# Side-chain swaps in a nanobody designed against a Sphingomonas ArsR regulator

The target is an ArsR family DNA-binding transcriptional regulator from Sphingomonas.

Target sequence: MTKHRHQLAALDSDFLKVLAGRTRIMLLWELYEGEKSVGDVAKAINIQDTAASQQLSILKAAGLVSTRREGQRTFYSLVNEDARQLLAAVREMTMKSEAEAVE

Starting nanobody, numbered sequentially along the chain: QVQLVESGGGLVQAGGSLRLSCAASGSTLSDYSNGWYRQAPGKERELVAAILYDVALTYYADSVKGRFTISRDNAKNTVYLQMNSLKPEDTAVYYCAAYDDTGHGGYWGQGTQVTVSS

Computed backbone of the complex, before any changes:
Amino acid sequence: MTKHRHQLAALDSDFLKVLAGRTRIMLLWELYEGEKSVGDVAKAINIQDTAASQQLSILKAAGLVSTRREGQRTFYSLVNEDARQLLAAVREMTMKSEAEAVE
Amino acid sequence: QVQLVESGGGLVQAGGSLRLSCAASGSTLSDYSNGWYRQAPGKERELVAAILYDVALTYYADSVKGRFTISRDNAKNTVYLQMNSLKPEDTAVYYCAAYDDTGHGGYWGQGTQVTVSS
Repeated sequence: MTKHRHQLAALDSDFLKVLAGRTRIMLLWELYEGEKSVGDVAKAINIQDTAASQQLSILKAAGLVSTRREGQRTFYSLVNEDARQLLAAVREMTMKSEAEAVE
Repeated sequence: QVQLVESGGGLVQAGGSLRLSCAASGSTLSDYSNGWYRQAPGKERELVAAILYDVALTYYADSVKGRFTISRDNAKNTVYLQMNSLKPEDTAVYYCAAYDDTGHGGYWGQGTQVTVSS
């Protein structure tokens, strides 16, 4: 029991560290509603294509996104359900906090 | 301005090993996320291995997991890629990369050719 909790906590820490990158979480938000090409997602968050490509490659290696080719373009999509659920929860908490601050 | 210079590429027999080096100047590599990418003829550049900036997490492409190891020597300001059990499919130009977490300063080396013969 305790041994399994330590193993799960280590996995949760690695998962959270991957999501904690500023650029990586912004990319995941852009992919939340659907797939985008590297160029489109980079434009959406106003970063260089090479920066977006590098970070998306890390997210793919970490199992959070997947790719699909169409012609010479590569599209990324958010496929990790734990990441989707965490992003949704974070957005909900942020929206509550902002609404309270306005009032 | 960060400059990255790769070395250590060459021709090697299948099953052999190579160690790539990426020496950096103009900045400290440990302030960045570091990675190795490769591009085979007719293919897109793909991630091989990465070290996430300040947390020492490493990631590997499935095709190289267990065979390749990324490491960094901060005293030498150098990132390495140890490549063992090389396969012809590993033939590509290998690029070193460094990125900060703001998304504005991606740096690439010029690349080093790795050719694995059967």

All structures and binding outcomes here are computed predictions, not experimental measurements.

## Round 1: Leu57Tyr and Tyr59Leu

The starting design serves as the first reference. Two CDR2 residues trade side chains: Leu57, which rests on target Asp14 and Lys17, and Tyr59, which covers target Val18, Ala61 and Ala62.

Predicted binding is essentially unchanged, and neither swap is kept. Tyr57 additionally reaches target Val18, while Leu59 meets target Ile58 and Ala62, so nonpolar contact seems merely redistributed.

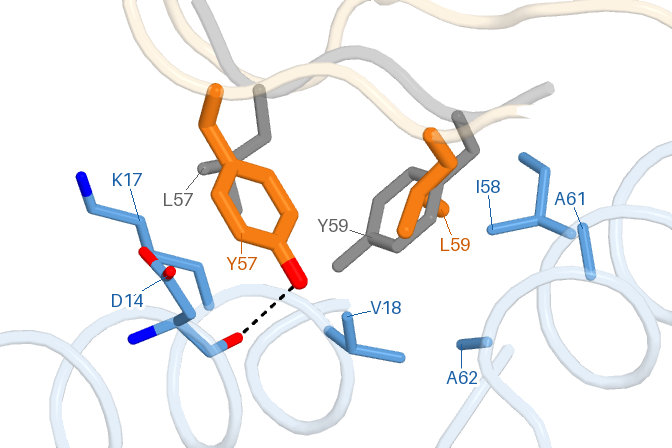
Leu57Tyr and Tyr59Leu near target Lys17, Val18 and Ala62, with old side chains gray, new ones orange and target residues blue. These views use one predicted model apiece and draw its polar contacts as dashes; only those that persist from model to model count as bonds in the text.

## Round 2: Tyr99Thr

In CDR3, Tyr99 lies against target Gln54 and is replaced by the smaller threonine.

The variant ranks better and becomes the reference. Thr99 hydrogen-bonds to target Gln54 and also touches Gln55. A short hydroxyl side chain plausibly suits these amides, outweighing the contact lost between binder Leu47 and target Ile58.

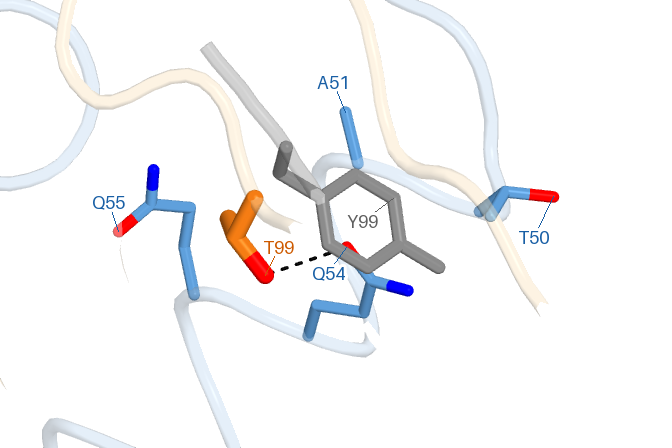
Tyr99Thr beside target Gln54 and Gln55.

## Round 3: Ala50Met and Tyr107His

Ala50 in CDR2 has no consistent partner on the target, whereas Tyr107 in CDR3 hydrogen-bonds through its backbone to target Gln54.

The calculation strongly disfavors the pair of swaps, which is dropped. No reliable pose emerges, so contacts cannot explain the result. Methionine may crowd the interface, but the histidine could equally be responsible.

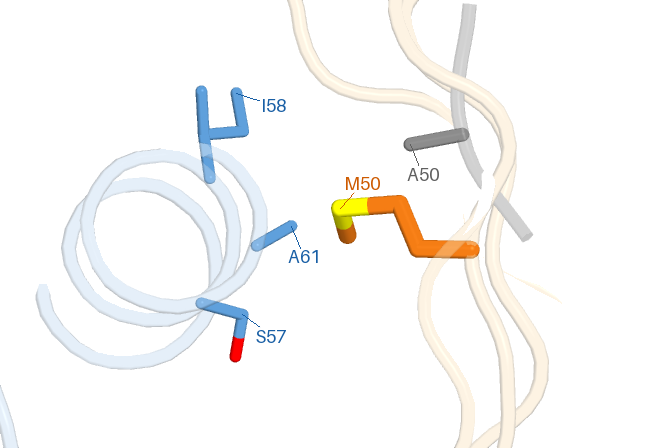
Ala50Met with target Ser57, Ile58 and Ala61.

## Round 4: Gly106Asp

Gly106 in CDR3, which only grazes target Gln48, Thr50, Ala51 and Gln54, acquires an acidic side chain.

Predicted binding is greatly reduced, and the reference stands. The nanobody cannot be placed with confidence. In this background the loop may lie too close to the target to accommodate aspartate.

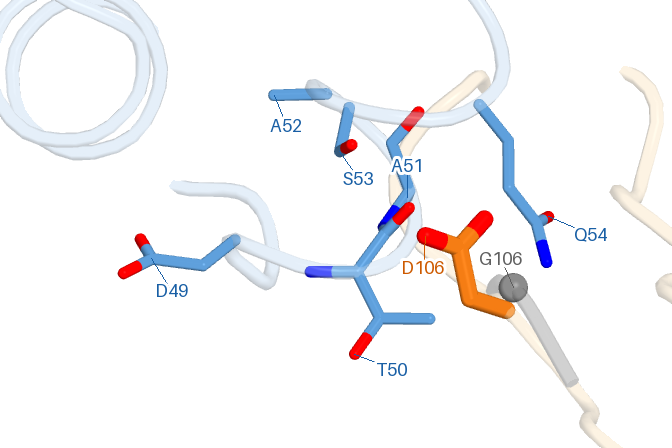
Gly106Asp laid onto the earlier design's pose, near target Asp49, Thr50 and Ala51.

## Round 5: Leu52Trp and Gly103Ala

Leu52 in CDR2 nestles among target Val18, Arg24 and Ile58, and the backbone of Gly103 in CDR3 hydrogen-bonds to target Thr23.

This variant comes out far behind in the prediction and is discarded, with no dependable pose. Tryptophan may be too bulky for the site, or alanine may restrict a backbone shape that the loop needs.

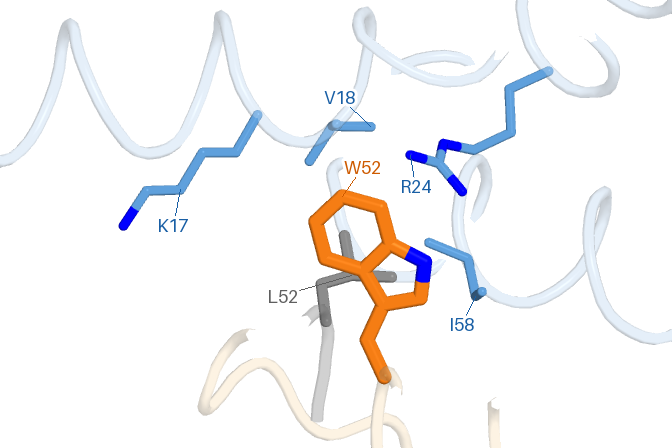
Leu52Trp among target Val18, Arg24 and Ile58.

## Round 6: Asn34Ile, Thr99Tyr and Gly106Asp

Asn34 in CDR1 makes no steady contact. In CDR3, Thr99 hydrogen-bonds to target Gln54 and touches Gln55, while Gly106 skims the surface around target Thr50.

Together the swaps improve predicted binding, and all three enter the reference. The pose shifts: Tyr99 hydrogen-bonds to target Thr23 and lies against Ala51 and Gln55, Asp106 hydrogen-bonds to target Thr50, and Ile34 brushes target Gln54. Binder Ser33 gains hydrogen bonds to both glutamines, although framework Glu44 loses its salt bridge to target Arg69.

Tyrosine previously ranked behind threonine, and aspartate alone was strongly disfavored. Their value therefore appears to depend on their companions and on the new pose.

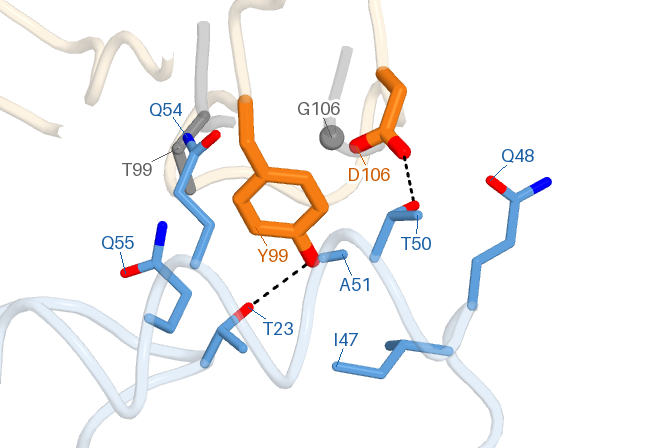
Thr99Tyr and Gly106Asp with target Thr23, Thr50, Gln54 and Gln55.

## Round 7: Ser33Asp and Leu57Ala

Ser33 in CDR1 hydrogen-bonds to target Gln54 and Gln55, and Leu57 in CDR2 now rests on target Ala61 and Ala62.

The calculation favors this variant, making it the reference. Asp33 forms a salt bridge with target Arg24 and keeps the bond to Gln55, while Ala57 touches target Lys17. Another shift in pose restores the bridge from binder Glu44 to target Arg69. Charge pairing is an attractive explanation, though the smaller Ala57 may also help the nanobody settle.

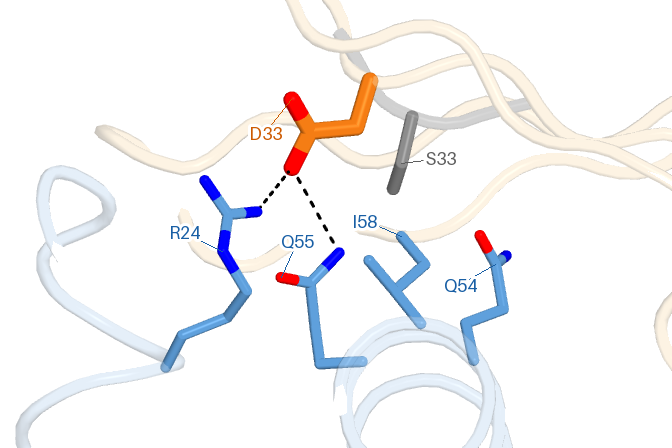
Ser33Asp beside target Arg24, Gln54 and Gln55.

## Round 8: Leu52Val, Tyr99Arg and His104Ile

Binder Leu52 contacts target Arg24 and Ile58. In CDR3, Tyr99 and His104 both hydrogen-bond to target Thr23, and His104 also leans on target Ile47.

The combination ranks far worse, yields no trustworthy pose and is set aside. Valine shortens a nonpolar side chain, isoleucine lacks histidine's polar groups, and arginine may bring positive charge near target Arg24. Any of these could contribute.

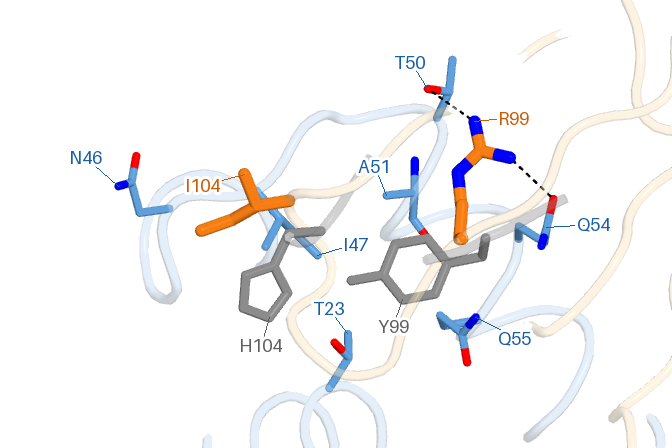
Tyr99Arg and His104Ile near target Thr23, Ile47 and Gln55.

## Round 9: Leu52Gly and Tyr107Ile

Binder Leu52 gives up the side chain that meets target Arg24 and Ile58, while Tyr107, in only faint contact with target Gln54, becomes isoleucine.

The design is predicted to bind much worse and is not retained. Gly52 scarcely reaches the former partners, and Ile107 has no stable contact. The pose moves, breaking the salt bridge to target Arg69. A gap left by leucine is a plausible cause, though the swaps are not separated.

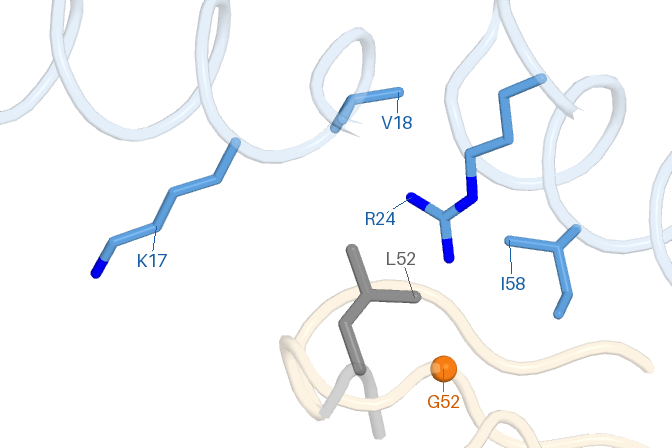
Leu52Gly with target Arg24 and Ile58.

## Round 10: Asp33Arg, Thr102Gly and Asp106Asn

Binder Asp33 pairs with target Arg24 and bonds to Gln55. In CDR3, Thr102 lightly touches target Arg22, and Asp106 hydrogen-bonds to target Thr50.

Predicted binding falls sharply, leaving the reference in place. No convincing pose is found. Arginine at position 33 would be expected to repel target Arg24, although a looser CDR3 or the lost charge at 106 may also matter.

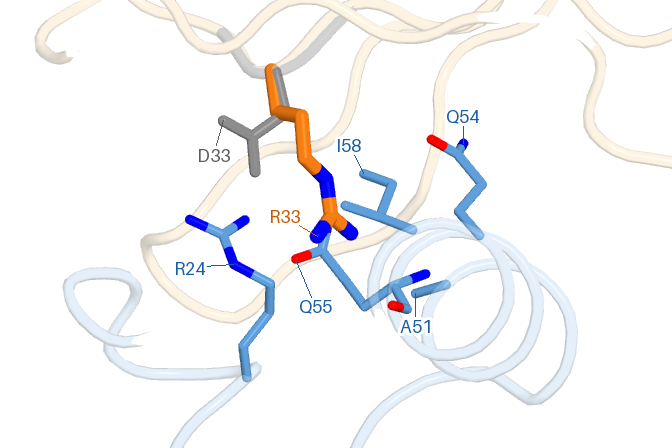
Asp33Arg superimposed on the earlier design's pose, near target Arg24 and Gln55.

## Round 11: Asp33Leu, Val55Thr and Asp106Lys

The same two aspartates, partners of target Arg24 and Thr50, change along with Val55 in CDR2, which sits against target Lys17.

These swaps are heavily disfavored and are dropped, with the binding geometry left uncertain. Leucine cannot form the salt bridge and lysine reverses a charge, again suggesting that the acidic side chains are useful.

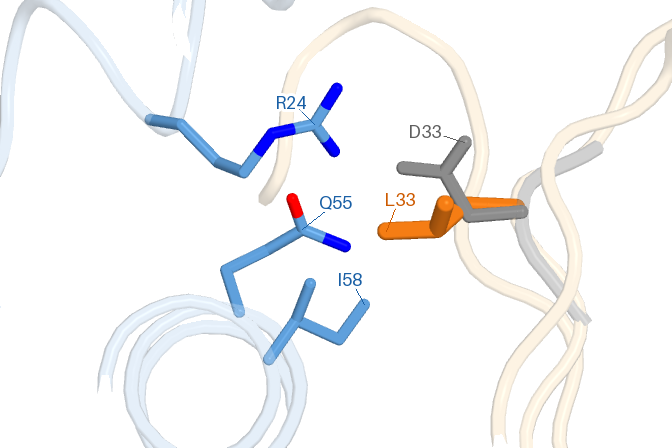
Asp33Leu laid onto the earlier design's pose, with target Arg24, Gln55 and Ile58.

## Round 12: Leu52Ile, Val55Ile and Asp106Glu

Each swap preserves chemical class. Binder Leu52 touches target Arg24 and Ile58, Val55 touches target Lys17, and Asp106 engages target Thr50 and Ala51.

The variant ranks far below the reference and is discarded. Ile52 keeps only target Ile58, Ile55 stays on target Lys17, and Glu106 still bonds to target Thr50 but rests on Gln48. The pose shifts and the salt bridge to target Arg69 disappears. Side-chain length and branching apparently matter even when polarity is conserved.

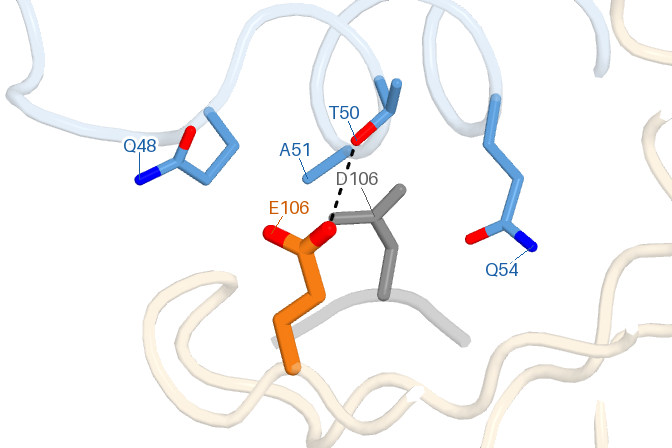
Asp106Glu beside target Gln48, Thr50 and Ala51.

## Round 13: Asp101Glu

Asp101 in CDR3 hydrogen-bonds to the backbone of target Arg22 and Thr23 and to the Thr23 side chain. Glutamate lengthens it by one carbon.

The prediction puts the two designs about level, so aspartate stays. Glu101 makes the same contacts, suggesting that this site accepts a carboxylate at either length.

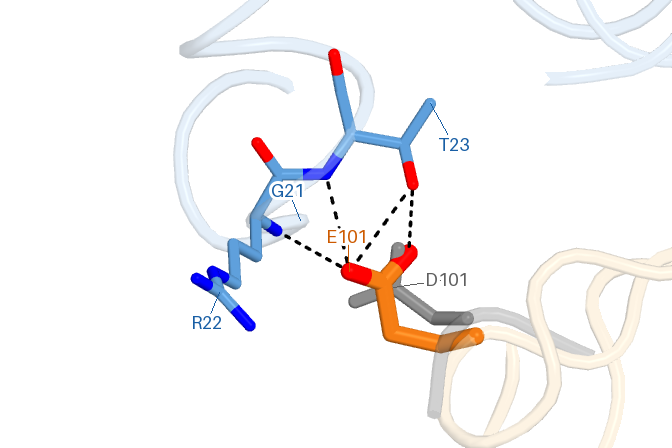
Asp101Glu with target Gly21, Arg22 and Thr23.

## Round 14: Leu52Ala and Asp101Lys

Binder Leu52, lying on target Arg24 and Ile58, is shortened, and Asp101, bonded to target Arg22 and Thr23, takes the opposite charge.

The result is much poorer predicted binding with no reliable pose, and neither swap survives. Lysine's side chain cannot accept hydrogen bonds from backbone amides and may repel target Arg22, while alanine probably sacrifices nonpolar packing.

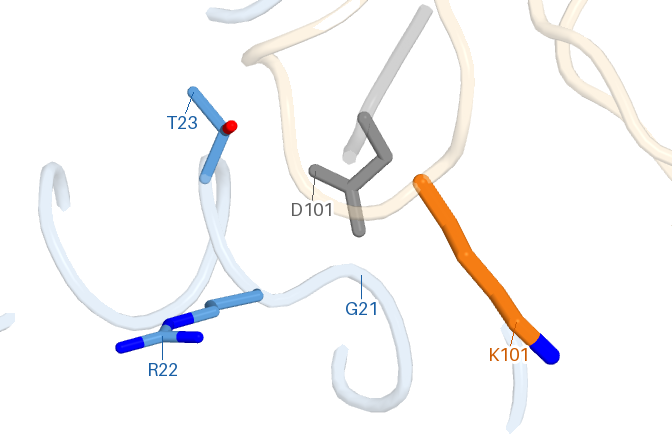
Asp101Lys near target Gly21, Arg22 and Thr23.

## Round 15: Val55Gly and Tyr99Phe

Binder Val55 contacts target Lys17. Tyr99 hydrogen-bonds to target Thr23 and lies against Ala51 and Gln55, and phenylalanine keeps its ring without the hydroxyl.

This pair falls far behind the reference and is dropped. Its pose is too uncertain to interpret. The missing hydroxyl may be important, but removing the valine side chain could also account for the loss.

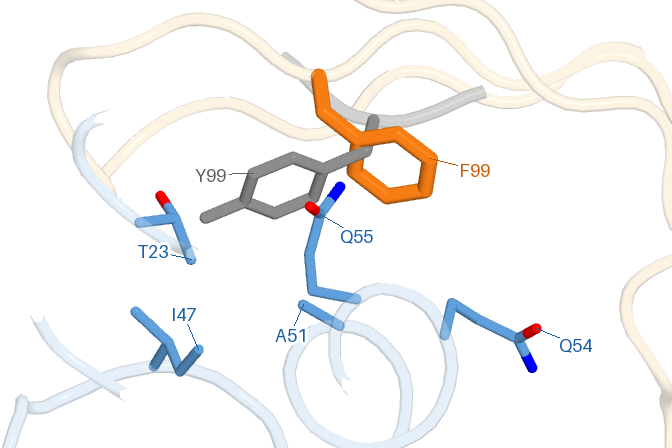
Tyr99Phe among target Thr23, Ala51 and Gln55.

## Round 16: Asp54Val

Binder Asp54, a CDR2 residue with no lasting target contact, becomes a nonpolar valine.

Predicted binding stays about the same, as does the reference. Val54 reaches target Ala20, and binder Asp101 gains contact with target Gly21. These small additions seem to count for little, and this particular negative charge appears dispensable.

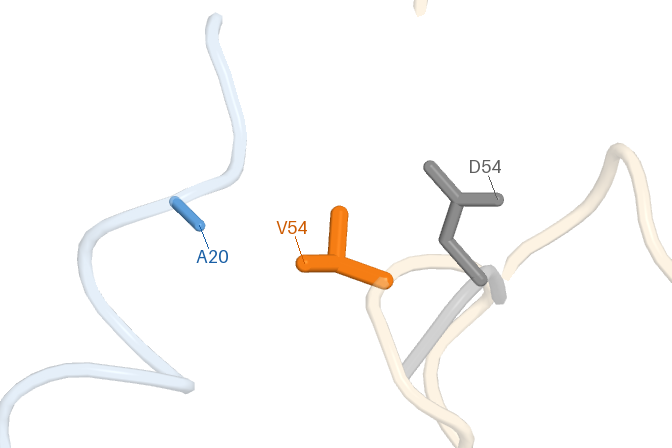
Asp54Val next to target Ala20.

## Round 17: Val55Pro and Tyr99Ile

The swaps replace binder Val55, against target Lys17, and Tyr99, which spans target Thr23, Ala51 and Gln55.

The calculation ranks the variant far worse, and it is not carried forward. Pro55 touches target Lys17 and Ala20, while Ile99 meets target Ile58 in place of tyrosine's partners. Binder Asp33 also loses its bond to target Gln55. Disruption of these polar contacts is a likely cause, though proline may strain CDR2 as well.

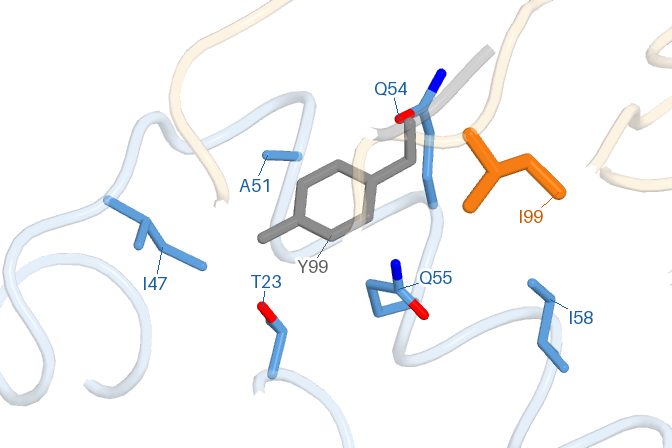
Tyr99Ile with target Thr23, Gln55 and Ile58.

## Round 18: Asp101Glu and His104Arg

In CDR3, Asp101 bonds to target Arg22 and Thr23, while His104 bonds to target Thr23 and rests on Ile47.

The variant comes out ahead in the prediction and becomes the reference. Glu101 still touches target Arg22 and bonds to Thr23. Arg104 retains target Ile47 and hydrogen-bonds to the backbone of target Ile45. Because Asp101Glu alone was neutral, the gain probably comes from arginine reaching a backbone carbonyl, perhaps with help from the glutamate.

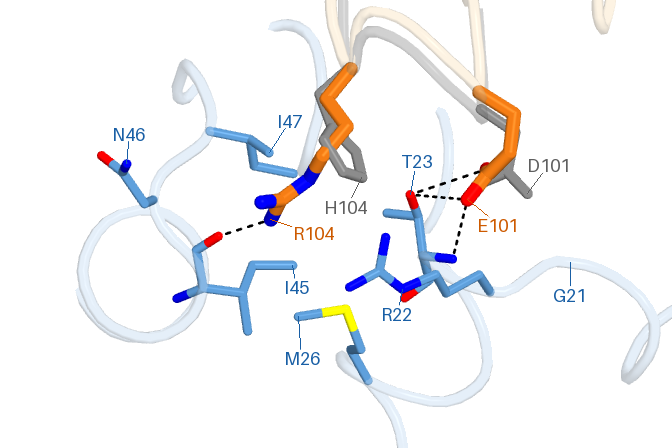
Asp101Glu and His104Arg near target Arg22, Thr23, Ile45 and Ile47.

## The resulting design and the target's preferences

The best design is that of round 18, carrying Ser33Asp, Asn34Ile, Leu57Ala, Asp101Glu, His104Arg and Gly106Asp, with the original Tyr99 restored. It ranks far better than the start, and its predicted interface is moderately confident.

Final sequence: QVQLVESGGGLVQAGGSLRLSCAASGSTLSDYDIGWYRQAPGKERELVAAILYDVAATYYADSVKGRFTISRDNAKNTVYLQMNSLKPEDTAVYYCAAYDETGRGDYWGQGTQVTVSS

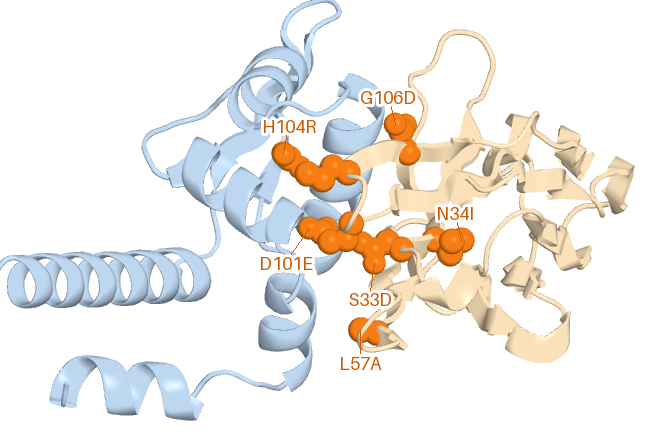
The final complex, with the target pale blue, the binder pale orange and side chains that differ from the start as orange spheres.

The predictions favor carboxylates at specific binder positions: Asp33 facing target Arg24, aspartate or glutamate at 101 beside target Arg22 and Thr23, and Asp106 on target Thr50. The last is favored only in designs that also carry Ile34 and Tyr99. In that setting, tyrosine at 99 supplies both a ring and a hydrogen bond to target Thr23, and arginine at 104 provides a long donor for the backbone of target Ile45.

Nonpolar contact centers on target Ile58, met by binder Leu47, Ala50 and Leu52, with Val55 and Ala57 along target Lys17 and Tyr59 on target Val18. The framework contributes too, through Tyr37 and Trp108 at target Gln54 and Glu44 at target Arg69.

The predictions disfavor designs with positive charge at binder positions 33, 99, 101 or 106, and every design that replaces Leu52 or Val55. Those swaps always came with others, so the individual blame remains an inference.